Biochemist: The target is an N-acetyltransferase from Cryobacterium, possibly a single domain of it.

Target sequence: MAHEFAHEPDDRRYTLRVDGQLACIVDYAINGNIIALTRTYTQPPQRGHGYAAELVEFAVTDIEATTDYRIVSSCWYVSAWFERHPERTGLLAR

Starting nanobody, numbered sequentially along the chain: QVQLVESGGGLVQAGGSLRLSCAASGSTSSIRLMGWYRQAPGKQRDFLAVILIRGITVYADSVKGRFTISRDNAKNTAYLQMNSLKVEDTAVYYCAARLKGLSGATYWGQGTQVTVSS

In silico complex, binder last:
Amino acid sequence: MAHEFAHEPDDRRYTLRVDGQLACIVDYAINGNIIALTRTYTQPPQRGHGYAAELVEFAVTDIEATTDYRIVSSCWYVSAWFERHPERTGLLAR
Amino acid sequence: QVQLVESGGGLVQAGGSLRLSCAASGSTSSIRLMGWYRQAPGKQRDFLAVILIRGITVYADSVKGRFTISRDNAKNTAYLQMNSLKVEDTAVYYCAARLKGLSGATYWGQGTQVTVSS
């Protein structure tokens, strides 16, 4: 199955499409030097495949690569993701 | 502006190896992330791997252990080493780059064909 990640800056979100179908989104908001990951949503038929984890990893990696922003985890899923990836917690705001 | 040119594609026997290259030119000092995708005929574009300047890599599960992404910052070039190739790896392989700046576009190369024969 083809996994296509995208950053959609006009909609302030990251997306994962699986075989052309939107599977998962991560919304964000920016304030100053902070980027808050505010919502993670997986379409109901696409749940249970780890897509949210794949997309959070893509988003965090893209933010790290392209910005100096600090990340705020503003939803339960992203907070849990960082708990499972302690090597990435240096990217978090205090 | 950045231009990306892939090379190293071709015909290879199943079980074999290929090394793809993606040479970047233009405003290359702004490149922060390079990656590889592939697209088989009639299929959607499929993520393979990305590499950051400091060497962090992320791989798709489907190629983990078989494909290795690397970069040579002095040459502004990313590589994809593909081992243990299978017929289902047959596709056009695309290089992609992300520049500094969150709202920057993704730049794509023209693609290079990889064909794996049984």

Structural biologist: All structures and effects on binding described here come from computer predictions, not laboratory measurements.

Biochemist: What happens with Arg98Gly and Ser103Gly in the nanobody's CDR3?

Structural biologist: The design ranks far worse, so the starting sequence remains the reference. Arg98 normally forms a salt bridge with target Asp62 and rests against Thr66, while Ser103 only grazes Pro9. Glycine removes that charge and may loosen the loop. No reliable binding arrangement emerges.

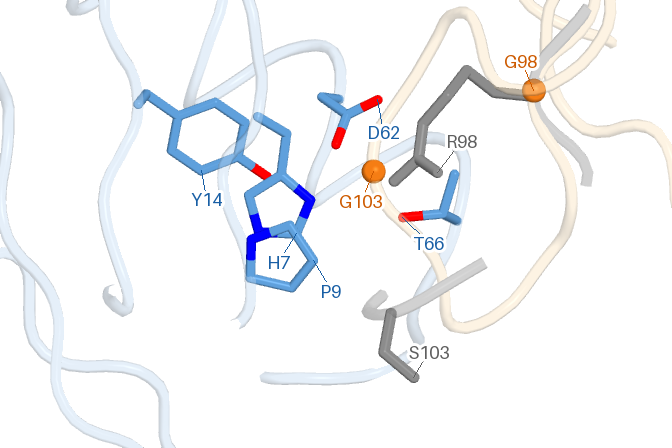
Arg98Gly and Ser103Gly overlaid on the reference pose near target Pro9, Asp62 and Thr66, with old side chains gray, new ones orange and target residues blue. The close-ups each come from a single predicted structure, whose polar contacts are dashed; the discussion ignores those that don't recur across predictions.

Biochemist: And Arg98Lys, with Val50Thr in CDR2?

Structural biologist: That pair is computed to be strongly unfavorable, and the nanobody's position becomes uncertain. Lysine keeps the charge but may not reproduce arginine's geometry against target Asp62. Val50 hardly meets target Thr61, though its replacement could also contribute.

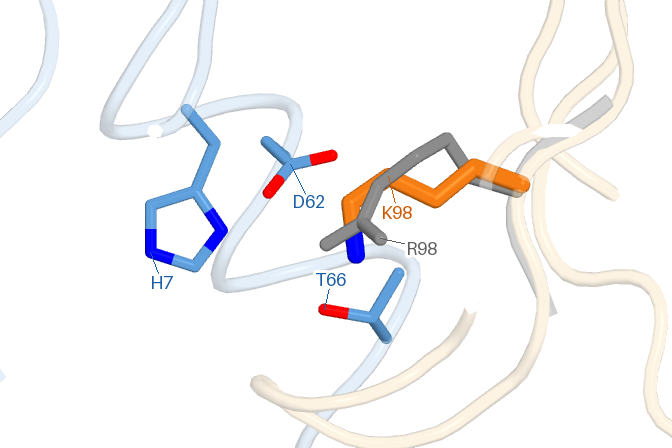
Arg98Lys overlaid on the reference pose near target His7, Asp62 and Thr66.

Biochemist: How do Lys100Ile and Leu102Glu fare in CDR3?

Structural biologist: They are predicted to diminish binding sharply. Leu102 lies among target His7, Tyr28, Thr67 and Tyr69, and its backbone hydrogen-bonds to His7. A carboxylate may be costly in those largely aromatic surroundings, while Lys100 only brushes Thr66. Without a dependable pose, this is inference.

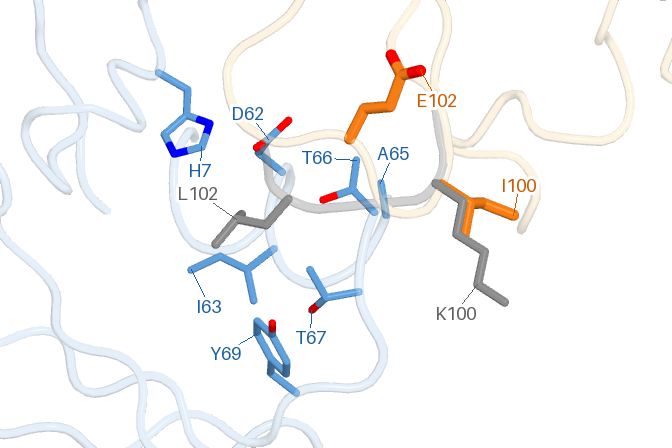
Lys100Ile and Leu102Glu overlaid on the reference pose near target His7, Thr66, Thr67 and Tyr69.

Biochemist: What about Leu99Ile with Gly101Leu in the same loop?

Structural biologist: This design ranks much worse and finds no settled placement. Leu99 makes little contact, but Gly101 forms a backbone-to-backbone hydrogen bond with target Thr66. A side chain might crowd that close approach or restrict the loop's turn.

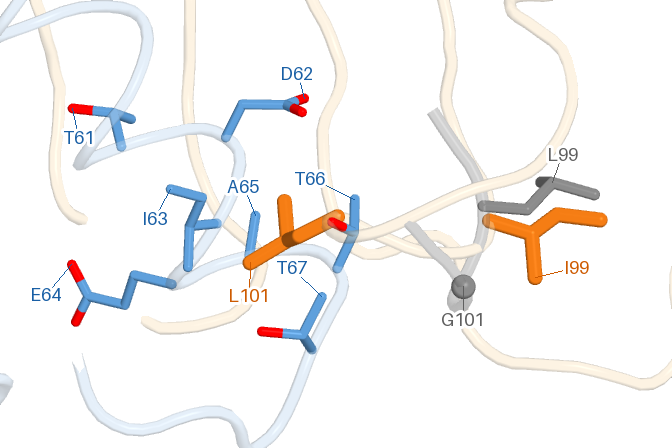
Leu99Ile and Gly101Leu overlaid on the reference pose near target Ala65, Thr66 and Thr67.

Biochemist: Suppose we take Leu33Val in CDR1 and Arg54Tyr in CDR2.

Structural biologist: The computed effect is very unfavorable, with no trustworthy complex. Leu33 sits against Ala65 on a target helix, which the shorter valine may not reach. Arg54 has no consistent partner, so its contacts offer no explanation.

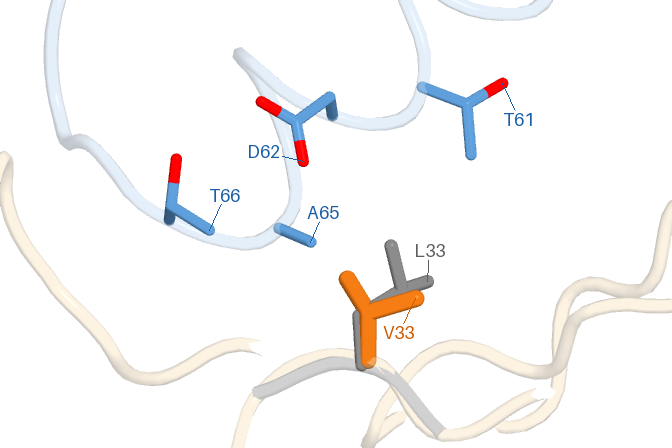
Leu33Val overlaid on the reference pose near target Asp62, Ala65 and Thr66.

Biochemist: What comes of Leu33Tyr with Gly101Arg?

Structural biologist: A large loss of binding is predicted. Tyrosine puts a rigid ring where leucine meets target Ala65, and arginine adds bulk where the backbone meets Thr66. Either could prevent a close fit, and the pose is too uncertain to tell.

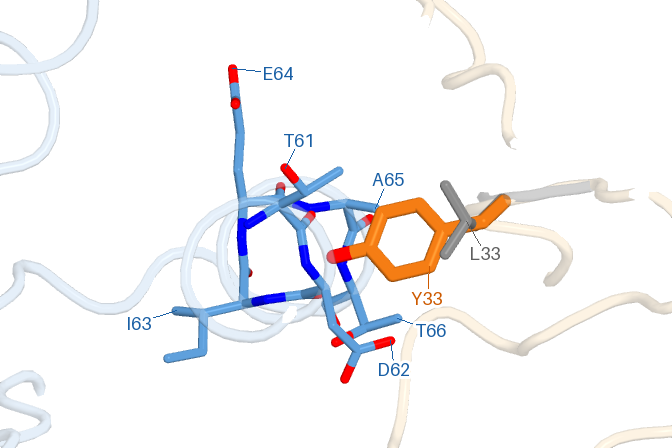
Leu33Tyr overlaid on the reference pose near target Thr61, Asp62 and Ala65.

Biochemist: And Leu33Tyr paired with Leu102His?

Structural biologist: It ranks far below the reference, without a credible pose. Histidine is more polar than leucine and may suit the patch around target Tyr28 and Tyr69 poorly. With the tyrosine at nanobody position 33 also present, neither replacement can be singled out.

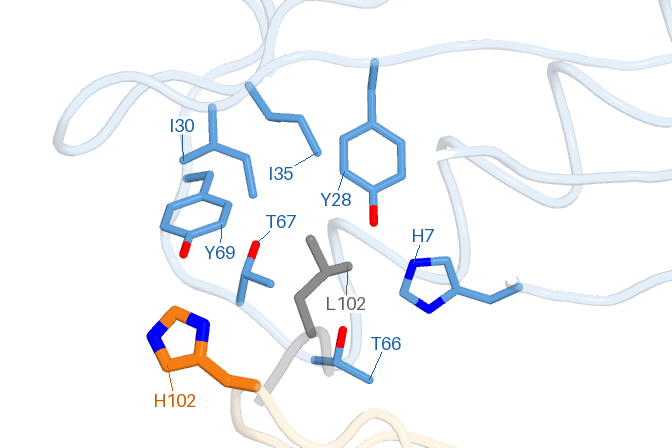
Leu102His overlaid on the reference pose near target His7, Tyr28 and Tyr69.

Biochemist: How about Leu99Arg and Gly101Asp?

Structural biologist: These are computed to be highly unfavorable. Both original residues lie by target Thr66, Leu99 loosely and Gly101 through its backbone bond. Charged side chains might disturb the loop there, though no firm arrangement is available to inspect.

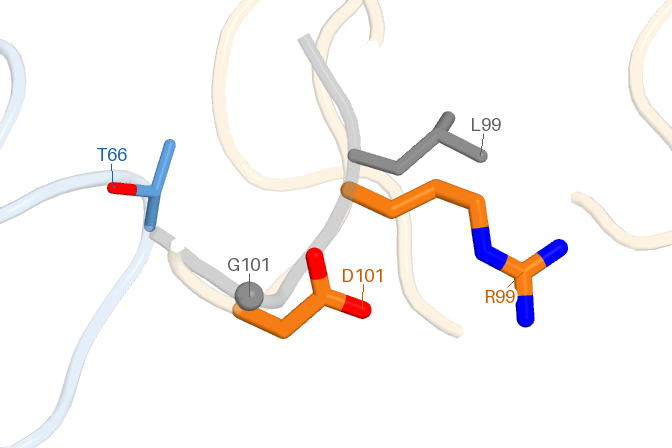
Leu99Arg and Gly101Asp with target Thr66.

Biochemist: What if Gly101Asp accompanies Arg54Met?

Structural biologist: Predicted binding drops steeply, and the placement is unreliable. Arg54 has no steady contact to lose, so suspicion falls on the aspartate, which could disrupt the backbone bond to target Thr66.

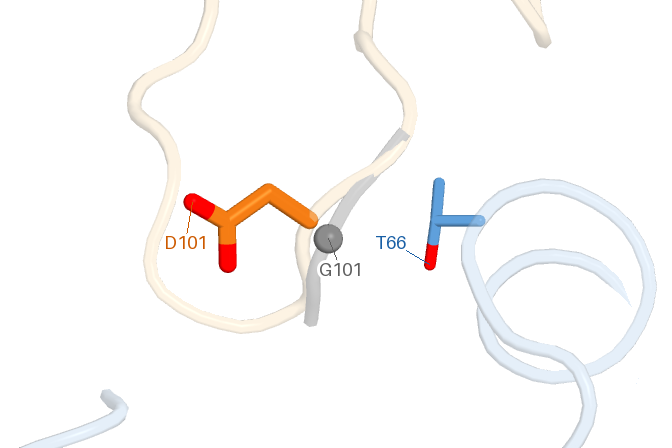
Gly101Asp with target Thr66.

Biochemist: Within CDR2, what do Leu52Lys and Ile56Ala do?

Structural biologist: They rank far worse, leaving the binding mode unresolved. Leu52 covers target Thr61, Glu64 and Ala65, while Ile56 skims Glu64. Lysine could in principle pair with that glutamate, but nonpolar contact with the helix may matter more.

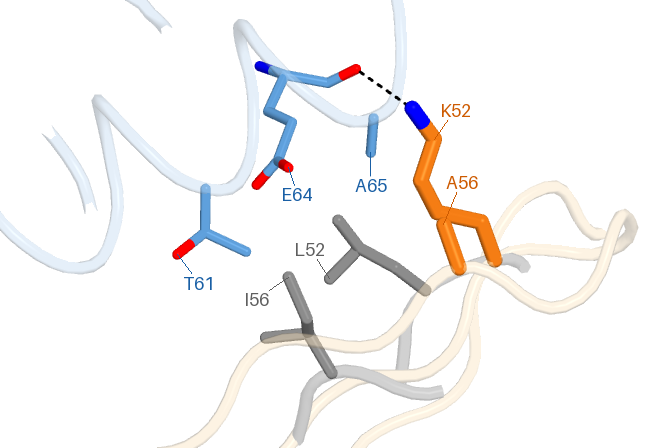
Leu52Lys and Ile56Ala near target Thr61, Glu64 and Ala65.

Biochemist: Next, Arg98Thr with Leu102Ile?

Structural biologist: The combination is computed to be strongly unfavorable, with no convincing pose. Threonine cannot supply the salt bridge to target Asp62. Isoleucine preserves leucine's nonpolar character beside the target's aromatic residues, so I suspect the lost arginine.

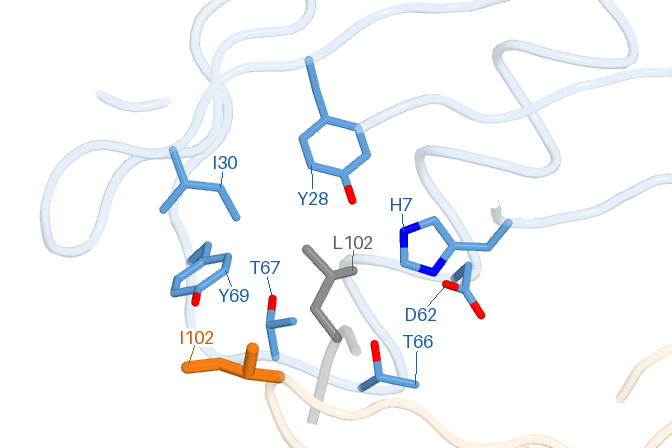
Leu102Ile overlaid on the reference pose near target His7, Tyr28, Ile30 and Tyr69.

Biochemist: What is the result of Leu33Met and Leu99Ser?

Structural biologist: They are predicted to boost binding, and this design becomes the reference, carrying both forward. Met33 meets target Ala65 as leucine does, and Ser99 remains at the fringe of Thr66. Methionine's flexible chain may fit the helix better, but the contacts don't explain the gain.

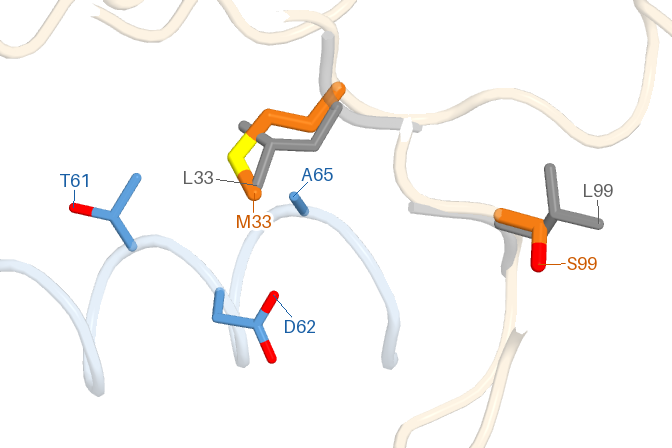
Leu33Met and Leu99Ser near target Thr61, Asp62 and Ala65.

Biochemist: On that background, how do Arg54His and Arg98Asn fare?

Structural biologist: Their rank is much worse, and the complex is poorly defined. Arg54 only brushes target Glu64, whereas Arg98 pairs with Asp62. Asparagine is shorter and neutral, so losing that salt bridge is a plausible cause.

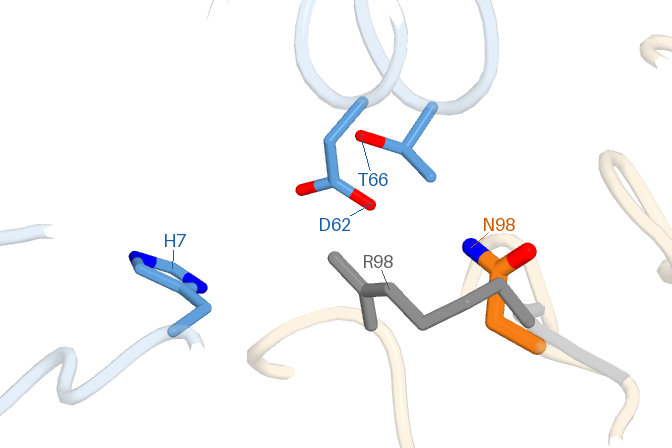
Arg98Asn overlaid on the reference pose near target His7, Asp62 and Thr66.

Biochemist: And Leu52Ala with Leu102Ile?

Structural biologist: This ranks better and becomes the reference, with both replacements kept. Ile102 retains leucine's contacts, including the backbone bond to target His7, and adds Ile30. Ala52 largely withdraws from the helix, while nanobody Met33 gains target Phe58 and nanobody Ile56 gains target Arg88. Better nonpolar packing may be responsible, though neither replacement is isolated.

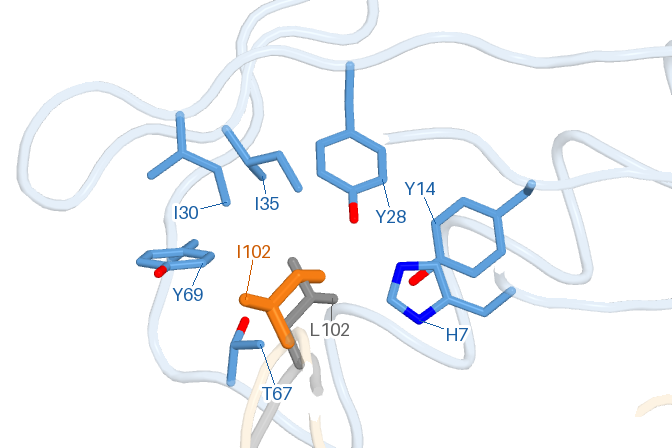
Leu102Ile among target His7, Tyr28, Ile30 and Tyr69.

Biochemist: What follows from Met33Phe and Ile102Phe?

Structural biologist: They are predicted to diminish binding greatly, and no assured pose remains. Met33 fits against target Phe58, Asp62 and Ala65, and Ile102 against the patch around Ile30. As with tyrosine, a ring at nanobody position 33 may be too bulky, but this pair cannot establish that.

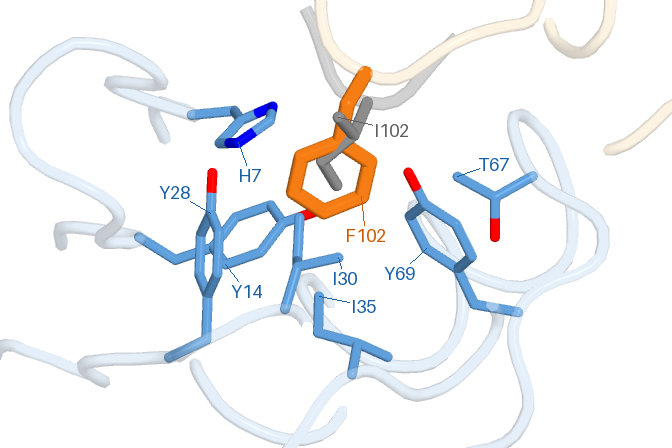
Ile102Phe near target His7, Tyr28, Ile30 and Tyr69.

Biochemist: How about Val58Lys in CDR2 and Ser103Asp in CDR3?

Structural biologist: The ranking is about level, so the reference stands. Val58 touches target Glu57 and Thr61. Lysine forms a salt bridge with Glu57, but gives up Thr61 and approaches the positive Arg88. Asp103 stays marginal to target Pro9. Elsewhere, nanobody Met33 loses target Phe58 and nanobody Arg54 nears target Arg94. Gains and costs may cancel.

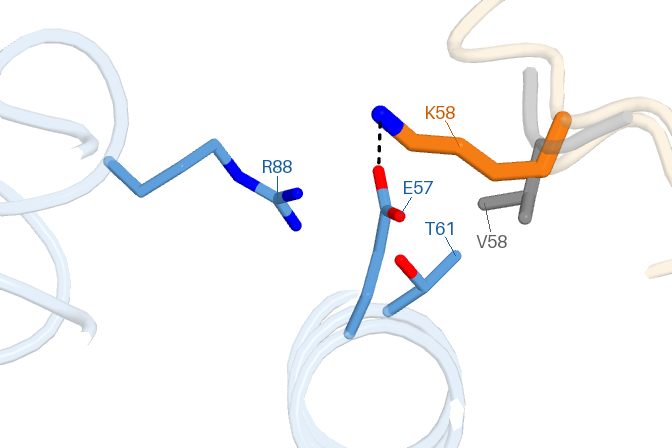
Val58Lys near target Glu57, Thr61 and Arg88.

Biochemist: What do Ala52Ile and Ser99Leu bring?

Structural biologist: The pair is computed to be favorable, and both enter the new reference. Ile52 sits against target Glu64 and Ala65, which alanine scarcely reaches, while the restored Leu99 only grazes Thr66. Fuller coverage of the helix may outweigh several apparent costs: nanobody Arg54 loses a hydrogen bond to the target's Glu64 backbone and nears Arg88, and nanobody Ile56 and Ile102 lose target Arg88 and Tyr28, respectively.

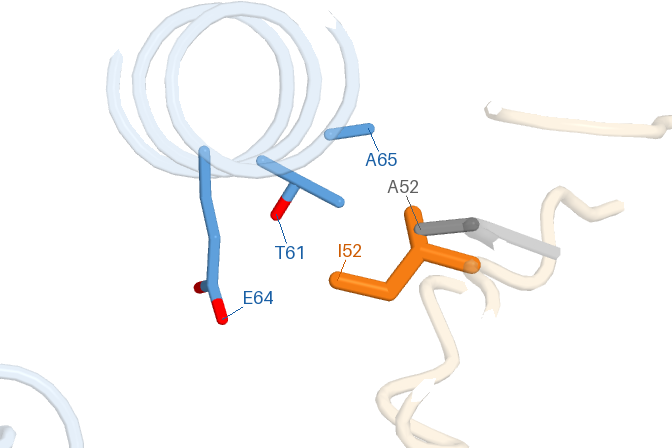
Ala52Ile near target Thr61, Glu64 and Ala65.

Biochemist: What happens with Ile102Phe and Ser103Glu?

Structural biologist: Predicted binding is essentially unchanged, and neither is kept. Phe102 preserves isoleucine's contacts and adds target Tyr14, Tyr28 and Ile35. Glu103 settles against target Pro9, and nanobody Ile52 reaches target Thr61. However, nanobody Arg32 loses target Thr66, and nanobody Arg98 loses a hydrogen bond to target His7. The ring evidently can fit, which points toward Met33Phe as the trouble in the double phenylalanine design.

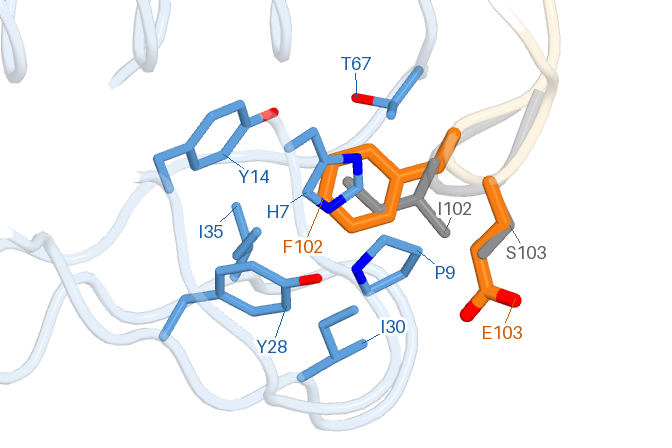
Ile102Phe and Ser103Glu near target Pro9, Tyr14, Tyr28, Ile30 and Ile35.

Biochemist: And Ile52Pro with Gly101Ala?

Structural biologist: That ranks far worse, so the reference holds. Pro52 touches target Thr61 instead of Glu64 and Ala65. Nanobody Arg54 trades its salt bridge with target Glu64 for one with Asp68, gains hydrogen bonds to the target backbone and moves away from Arg88, while framework Phe47 loses target Phe58. Ala101 keeps the backbone bond to Thr66. Proline may reshape CDR2, though strain from the alanine is also possible.

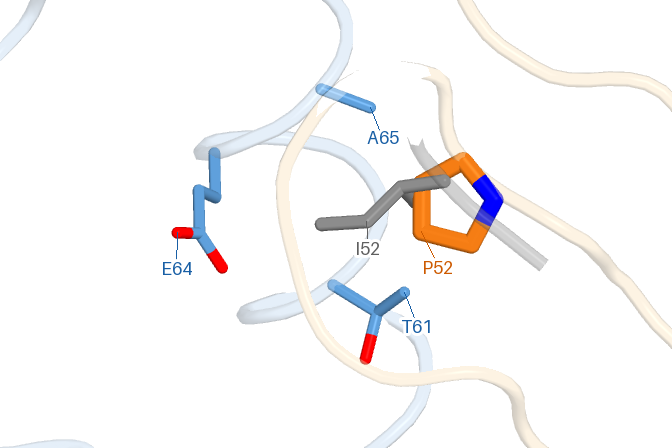
Ile52Pro near target Thr61, Glu64 and Ala65.

Biochemist: Which design is best overall?

Structural biologist: The one carrying Leu33Met, Leu52Ile and Leu102Ile relative to the start. It ranks far better than the starting nanobody, and its interface is predicted with confidence.

Final sequence: QVQLVESGGGLVQAGGSLRLSCAASGSTSSIRMMGWYRQAPGKQRDFLAVIIIRGITVYADSVKGRFTISRDNAKNTAYLQMNSLKVEDTAVYYCAARLKGISGATYWGQGTQVTVSS

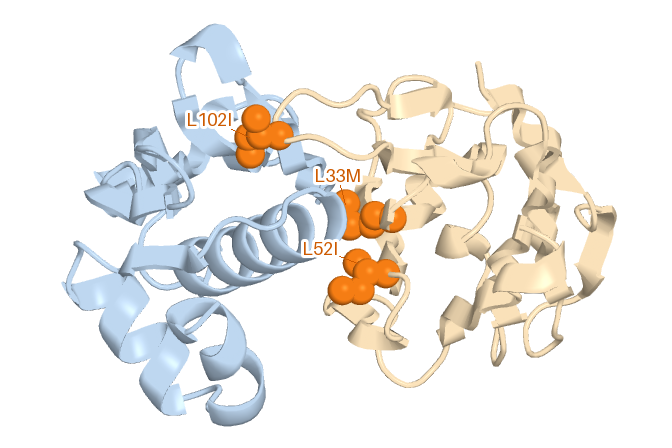
The final complex, with the target pale blue, the nanobody pale orange and side chains that differ from the start as orange spheres.

Biochemist: What does this target want from a binder?

Structural biologist: The predictions favor a CDR3 with Arg98 paired to target Asp62, Gly101 bonded to the Thr66 backbone, and a nonpolar residue at 102 against target His7, Ile30 and Tyr69. Isoleucine serves there, and phenylalanine is tolerated.

Along the target helix, they favor flexible methionine at nanobody position 33, against Phe58 and Asp62, and an aliphatic residue such as isoleucine at 52, against Glu64 and Ala65. Nanobody Arg32 and Val58 also lie on that helix. The framework, never varied here, holds the target's N-terminal region: Arg45 pairs with target Glu4, Asp46 and Phe47 hydrogen-bond to the His3 backbone, and Phe47 contacts Phe5 and Phe58.

The predictions argue against replacing Arg98 or Gly101, and against valine or rings at 33, lysine or proline at 52, and glutamate or histidine at 102. Every design changes residues in pairs, so these are inferences from recurring patterns and contacts. Extra contacts or a new salt bridge do not necessarily improve predicted binding.